Minibinder design against a Pseudoalteromonas Fis family transcriptional regulator

The target was a Fis family transcriptional regulator from Pseudoalteromonas.

Target sequence: MTKTQKLRDKKIRHALTTACESIKHSYPGFAYLTHTIDFKNETKSLKVKCYFEDDTAYHESETHFTQIINIITAELGKINLPIAAKQISFLVD

Starting binder: SYAFSFYLGKDLTPREMIRLFIEYFIRYLILREMLKNASGEEAEKIKKEIRKARRRMSLLVEALKNQ

The two are predicted to dock like this:
């Protein structure tokens, strides 16, 4: 990674860490999230995967997926990285 | 130009990632030993926990590669 990409990577990691902390505080069945990004096309390539502890946690959280999406997009918006909701997916660990 | 990260609710240093990997590896070994004496529903629960531990180890390796 270039120096500029490393700095951008740090901003993205901070934003998603903040989002993750908020999600874990509000939704106890949430386990963790991951991201992937291609710096050649940040806005369209960013993928965030949200994992739940088990099937029960997943189904209990389904009614809150929009709220989780909003937490993530709000933190990314603070660093000028607007992504579409379809770039955020929900899975069982 | 590719990056990956794994988030457990806090930003992890490489040293913390290595420590956590070792913790999941030990858990994996314990679960494999427990599986030897398990059957039915108990065995299936242990297999699920093994898959979770292996996934988390793989995610930590991927995160360390992108340091």
């Amino acid at each position: 990674m270039t120096k500029t990409q490393k700095l951008r990577d740090k901003k993205i990691r901070h934003a998603l860490t903040t989002a993750c902390e908020s999600i874990k505080h509000s939704y106890p069945g949430f386990a963790y999230l991951t991201h992937t990004i291609d710096f050649k096309n940040e806005t369209k390539s960013l993928k965030v995967k949200c994992y739940f502890e088990d099937d029960t946690a997943y189904h209990e959280s389904e009614t809150h997926f929009t709220q989780i999406i909003n937490i993530i997009t709000a933190e990314l918006g603070k660093i000028n990285l607007p992504i579409a909701a379809k770039q955020i997916s929900f899975l069982v660990d | 130009s590719y990056a990956f990260s794994f988030y457990l609710g806090k930003d992890l240093t490489p040293r913390e990632m290595i420590r956590l990997f070792i913790e999941y590896f030990i858990r994996y070994l314990i679960l494999r030993e427990m599986l030897k004496n398990a059957s039915g529903e108990e065995a299936e629960k242990i297999k699920k926990e093994i898959r979770k531990a292996r996934r988390r180890m793989s995610l930590l390796v991927e995160a360390l590669k992108n340091q």

All structures and effects on binding described here were computed predictions, not measurements.

Trial 1 made Ala3Val and Tyr7Phe in the binder's strand. Ala3 had touched target Ile37 and Phe39, while Tyr7 lay against a target helix and Leu33 and hydrogen-bonded to His35. For this pair, predicted binding was steady, and the starting design remained the running best. Both new residues only grazed the target, so the contacts did not explain the tie.

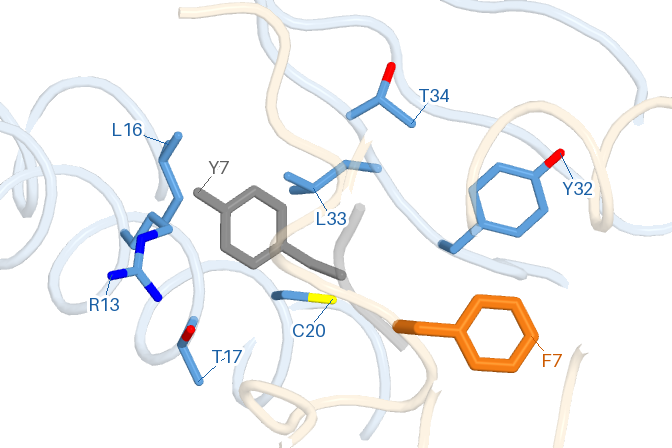
Tyr7Phe near target Arg13, Thr17 and Tyr32, with the old side chain gray, the new one orange and target residues blue. Throughout, dashed lines are the polar contacts of just the one model drawn; only those that persist from model to model count as bonds in the text.

Trial 2 made Asp11Glu in the binder's loop and Leu59Phe in its second helix. Asp11 had formed a salt bridge with target Arg13, and Leu59 had touched target Tyr32 and Thr34. Introduced together, the replacements improved predicted affinity and were carried forward. Glu11 kept its bridge and Phe59 additionally reached target Tyr51, although binder Lys52 lost its bridge to target Glu53. The larger ring may have covered the tyrosine patch better.

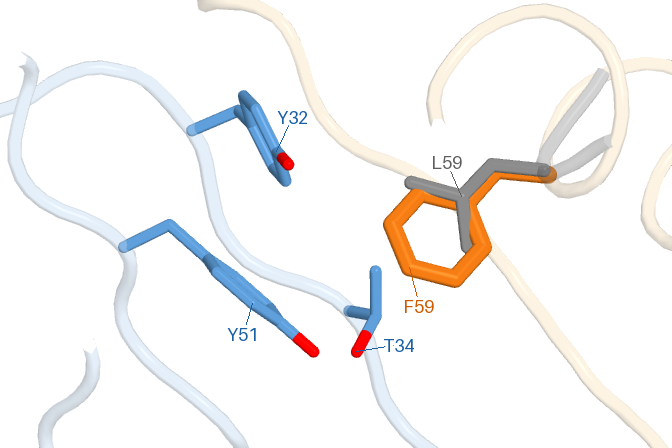
Leu59Phe beside target Tyr32, Thr34 and Tyr51.

Trial 3 made Phe6Ala in the strand and Glu11Trp. Phe6 had rested on target Tyr32, and Glu11 had paired with target Arg13. With these, the binder was predicted to grip far worse than the running best. Trp11 reached target His14, Thr17 and Glu21, but Ala6 made little contact. Losing the ring, the salt bridge or both probably outweighed the additions.

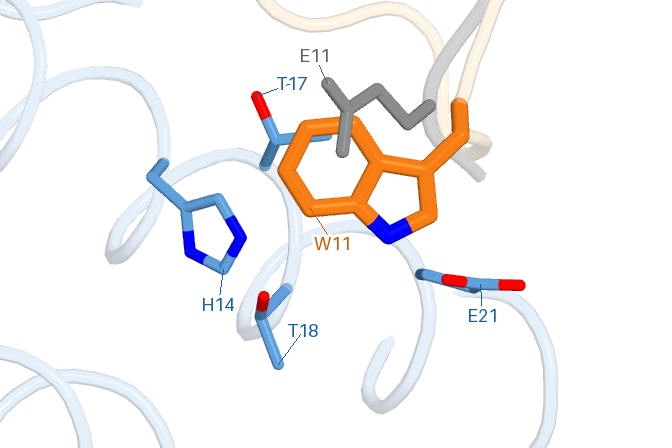
Glu11Trp near target His14, Thr17 and Glu21, with the old binder laid onto the new pose.

Trial 4 made Lys10Leu in the loop and Lys52Asn in the second helix. Lys10 had hardly met the target, whereas Lys52 hydrogen-bonded to the backbone of target Glu53 and touched Asp93. In terms of predicted binding, this was a large step backward. Leu10 stayed peripheral and Asn52 kept only the Asp93 contact, perhaps being too short to reach Glu53.

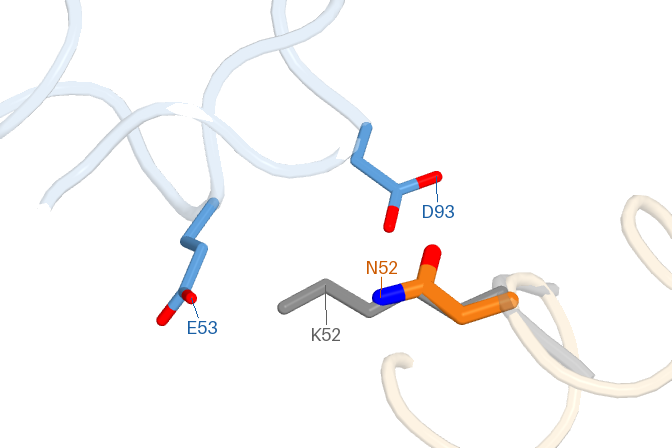
Lys52Asn beside target Glu53 and Asp93.

Trial 5 made Tyr2Ile and Ser5Gly in the strand. Tyr2 had touched target Thr36 and Asp38, while Ser5 touched target Arg13 and paired backbones with His35. The computed result was a large gain for binding, and this became the running best. Ile2 kept Asp38, and the backbones of Gly5 and binder Phe4 gained hydrogen bonds to target His35 and Arg13, respectively. Binder Lys52 regained its salt bridge as Glu11 lost its own. Glycine may have let the strand settle closer, though its effect was not isolated.

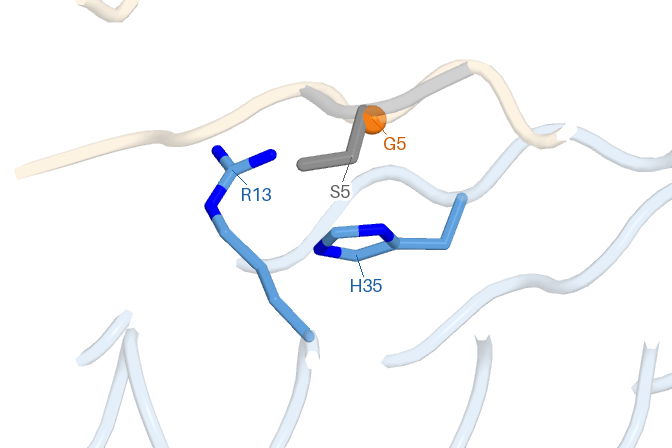
Ser5Gly beside target Arg13 and His35.

Trial 6 made Ile2Lys and, in the second helix, Arg51Met. Ile2 had touched target Asp38, and Arg51 had hydrogen-bonded to the backbone of target Asp93. For these replacements, modelled binding was about level, and neither was kept. Lys2 still touched Asp38 while Met51 made no lasting contact, suggesting that the Arg51 bond was dispensable.

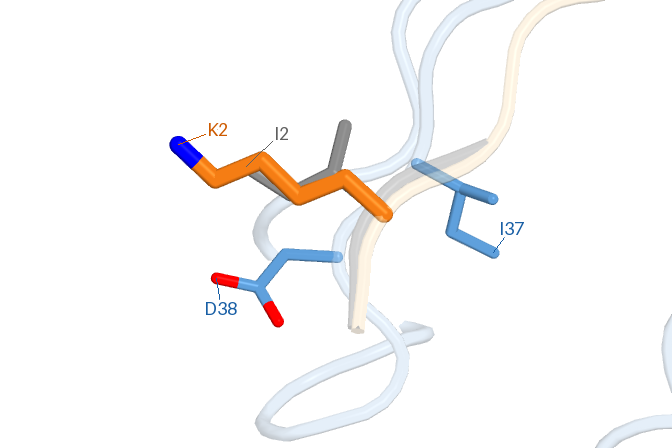
Ile2Lys beside target Ile37 and Asp38.

Trial 7 made Arg51Asn and Phe59Asp. Arg51 had bonded to target Asp93, and Phe59 had covered target Tyr32, Thr34 and Tyr51. Introduced into the binder, the pair severely compromised predicted affinity. Asn51 had no stable partner, and Asp59 hydrogen-bonded to Tyr32 and touched Thr34 but lost Tyr51. A small charged group was probably a poor substitute for a ring on this aromatic surface.

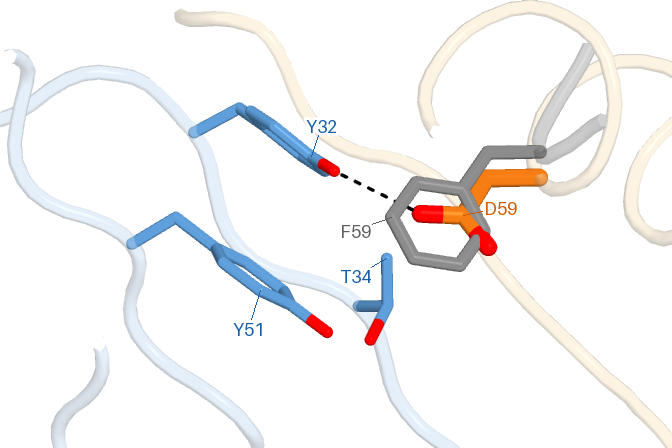
Phe59Asp beside target Tyr32, Thr34 and Tyr51.

Trial 8 made Lys52Thr and Asn66Met in the second helix. Lys52 had held target Glu53 and Asp93, while Asn66 only brushed target Arg13. With these, the binder was expected to grip worse. Met66 remained marginal and Thr52 touched only Asp93, so the lost salt bridge and hydrogen bond to Glu53 were the likelier cause.

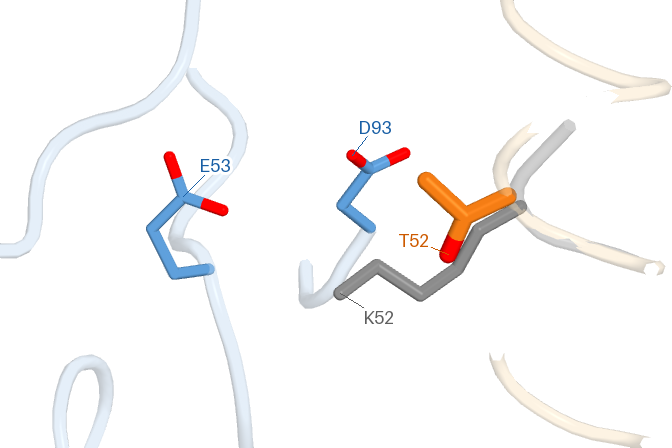
Lys52Thr beside target Glu53 and Asp93.

Trial 9 made Tyr7Lys and Lys52Gly. Tyr7 had lain between the target's helix and strand, and Lys52 had engaged target Glu53 and Asp93. In terms of predicted binding, this fell far behind the running best. The binder could not be placed reliably, leaving no contacts to interpret. A charge near target Leu16 and Leu33, or a helix loosened by glycine, could have been responsible.

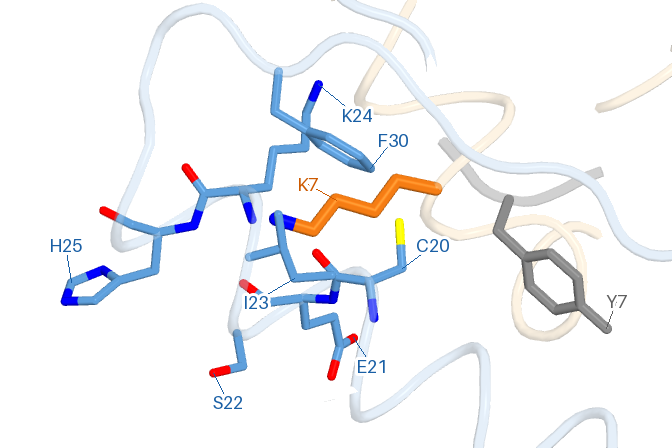
Tyr7Lys near target Cys20, Glu21 and Lys24, with the variant laid onto the earlier design's pose.

Trial 10 made Phe6Leu and, in the second helix, Arg55Pro. Phe6 had touched target Tyr32, and Arg55 had contacted target Tyr51 and the Val92 backbone. The prediction was a large loss for binding. No trustworthy arrangement of the complex emerged. Proline may have disrupted the helix, though removing the ring could also have contributed.

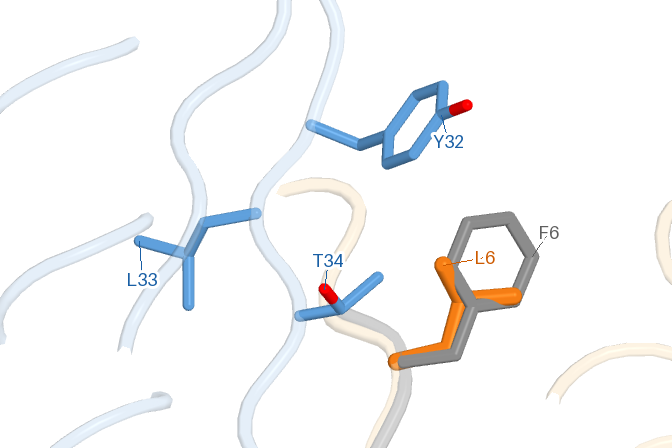
Phe6Leu near target Tyr32, Leu33 and Thr34.

Trial 11 made Phe4Trp and Phe6Tyr in the strand, where the original rings had rested on target Thr34 and Tyr32, respectively. For this pair, predicted binding was much lower. Tyr6 stayed on Tyr32, but Trp4 traded Thr34 for target Thr36. The bulkier ring may not have fitted the old site, although a cost from the tyrosine hydroxyl remained possible.

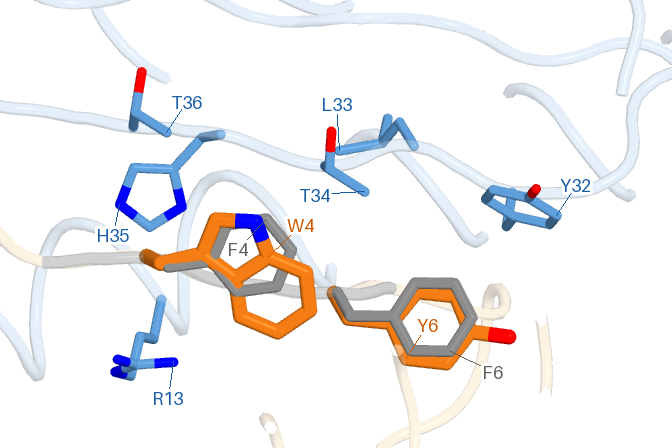
Phe4Trp and Phe6Tyr near target Tyr32, Thr34 and Thr36.

Trial 12 made Ser1Ala at the binder's tip and Phe4Ile. Ser1 had paired backbones with target Phe39, and Phe4 had touched target Thr34. Once introduced, these sharply reduced computed affinity. Ala1 kept the pairing and added target Met1, while Ile4 shifted to target Thr36. Leaving Thr34 again seemed the likely cost.

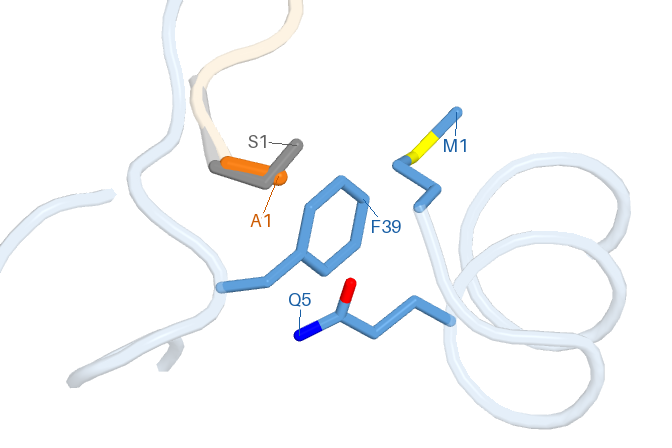
Ser1Ala near target Met1, Gln5 and Phe39.

Trial 13 made Lys10Tyr and Lys52Tyr. Lys10 had grazed target Glu21, and Lys52 had held target Glu53 and Asp93. With both tyrosines, the binder's modelled grip was weaker. Tyr10 stayed marginal, Tyr52 kept only Asp93, and binder Arg56 also lost its bridge to Glu53. A neutral ring presumably could not replace a positive charge beside these acids.

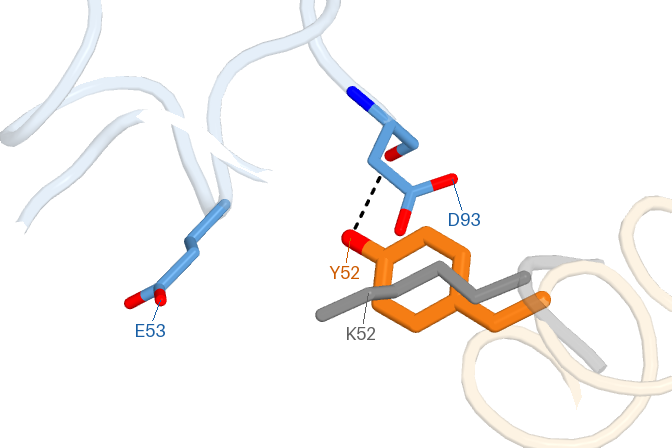
Lys52Tyr beside target Glu53 and Asp93.

Trial 14 made Tyr7Leu and Lys52Tyr. Tyr7 had touched target Arg13, Leu16, Thr17, Cys20, Leu33 and His35, and Lys52 had bridged to target Glu53. In terms of predicted binding, this was a major setback. Leu7 retained only Leu16 and Leu33, and Tyr52 bonded to the backbone of target Asp93 but lost Glu53. The steeper fall than in trial 13 suggested that leucine added its own cost.

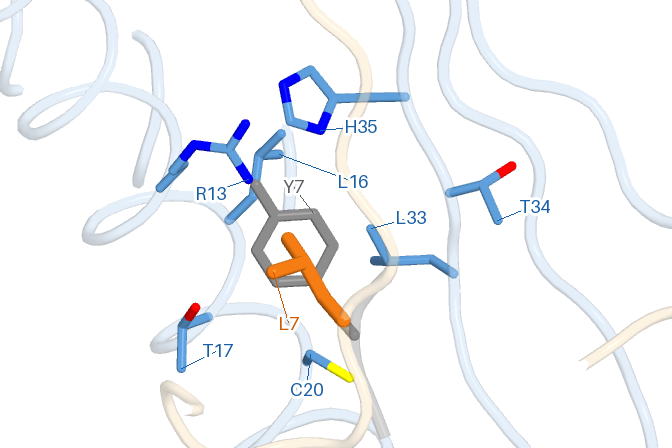
Tyr7Leu near target Leu16, Thr17, Cys20 and Leu33.

Trial 15 made Phe4Leu and Phe6Ala, replacing the rings on target Thr34 and Tyr32. This came out as a heavy predicted loss for binding. Leu4 kept only a backbone hydrogen bond to target Arg13, and Ala6 scarcely reached the target. The smaller side chains probably left the target's strand poorly covered.

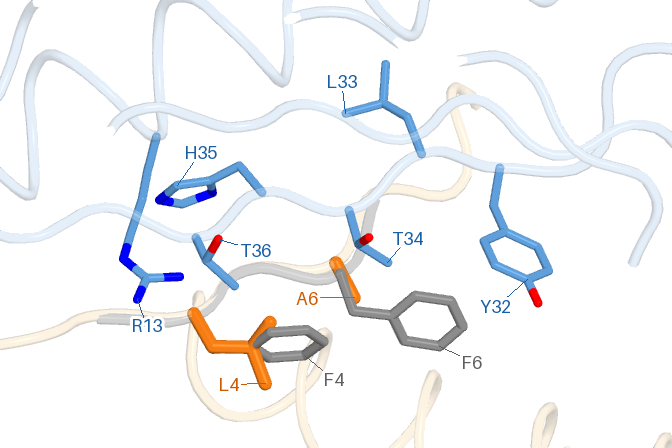
Phe4Leu and Phe6Ala near target Arg13, Tyr32 and Thr34.

Trial 16 made Leu8Gln and Gly9Glu in the loop. Leu8 had touched target Tyr32, and Gly9 had skimmed the target's helix. For these replacements, computed binding was lower. Gln8 stayed on Tyr32 and Glu9 met target Lys24, so the contacts offered no clear explanation. The loop may have needed leucine's nonpolar surface or glycine's flexibility.

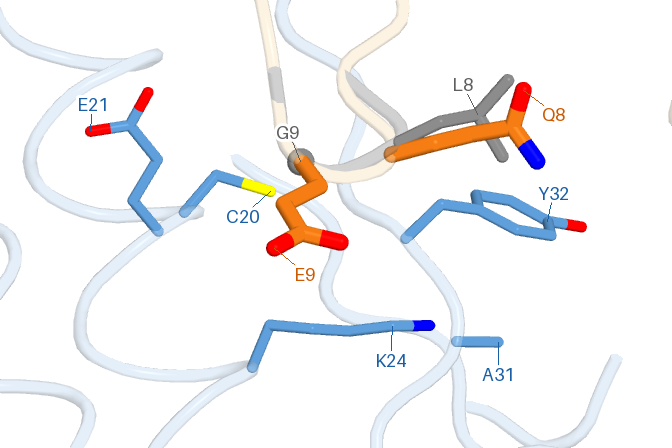
Leu8Gln and Gly9Glu near target Glu21, Lys24 and Tyr32.

Trial 17 made Leu8Trp and Lys52His. Leu8 had leaned on target Tyr32, and Lys52 had engaged target Glu53 and Asp93. Introduced together, they greatly weakened predicted affinity. Trp8 still touched Tyr32, while His52 bonded to the Asp93 backbone but lost Glu53. That loss probably mattered, perhaps compounded by tryptophan's bulk.

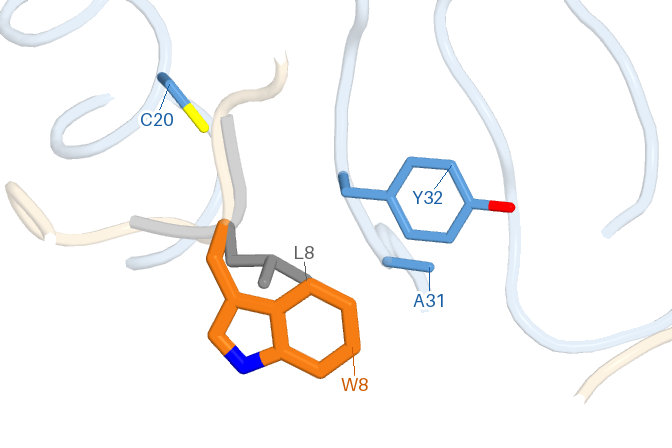
Leu8Trp near target Cys20, Ala31 and Tyr32.

Trial 18 made Tyr7Asn and Asn66Ser. Tyr7 had spanned the target's helix and strand, bonding to His35, and Asn66 had brushed target Arg13. With these, the binder was predicted to grip better and became the running best. Asn7 hydrogen-bonded to target Thr17 and kept Cys20 and Leu33, binder Glu11 gained target His14 and Thr17, and Ser66 made no lasting contact. New polar bonds to the helix may have outweighed the lost ring, though neither replacement was tested alone.

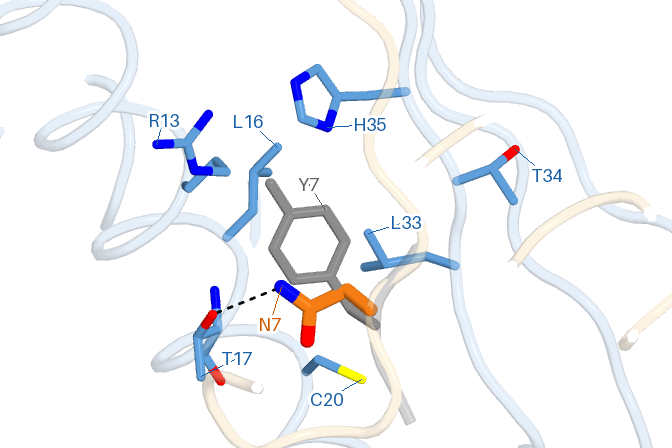
Tyr7Asn near target Thr17, Cys20, Leu33 and His35.

The overall best came from trial 18 and carried Tyr2Ile, Ser5Gly, Tyr7Asn, Asp11Glu, Leu59Phe and Asn66Ser. It was predicted to bind far better than the start, with a confidently modelled interface.

Final binder: SIAFGFNLGKELTPREMIRLFIEYFIRYLILREMLKNASGEEAEKIKKEIRKARRRMSFLVEALKSQ

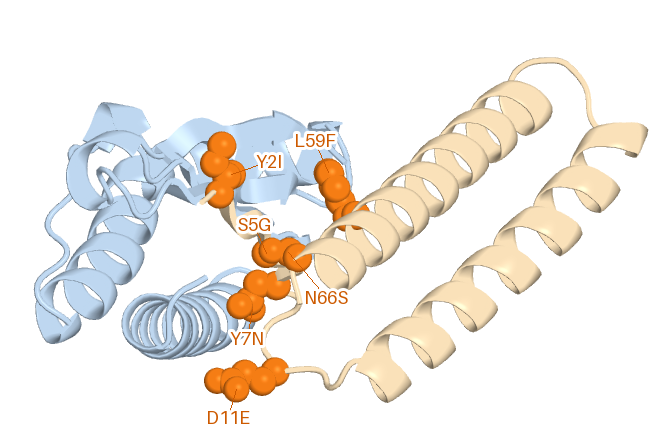
The final complex, with the target pale blue, the binder pale orange and side chains that differ from the start as orange spheres.

The predictions favored a binder whose positions 1, 3, 5 and 7 paired backbones with target Phe39, Ile37, His35 and Leu33, with glycine at 5 and a compact, hydrogen-bonding asparagine at 7. They favored nonpolar cover for target Tyr32, Thr34 and Tyr51 from binder Phe4, Phe6, Leu8 and Phe59, and long positive side chains, Lys52, Arg55 and Arg56, facing target Glu53 and Asp93. Binder positions 2 and 51 appeared more tolerant.

Since replacements came in pairs, individual preferences remained inferences. On the binder, the predictions argued against replacing Phe4, Phe6 or Lys52, altering the Leu8 and Gly9 stretch, or placing leucine or lysine at 7, proline at 55 or aspartate at 59.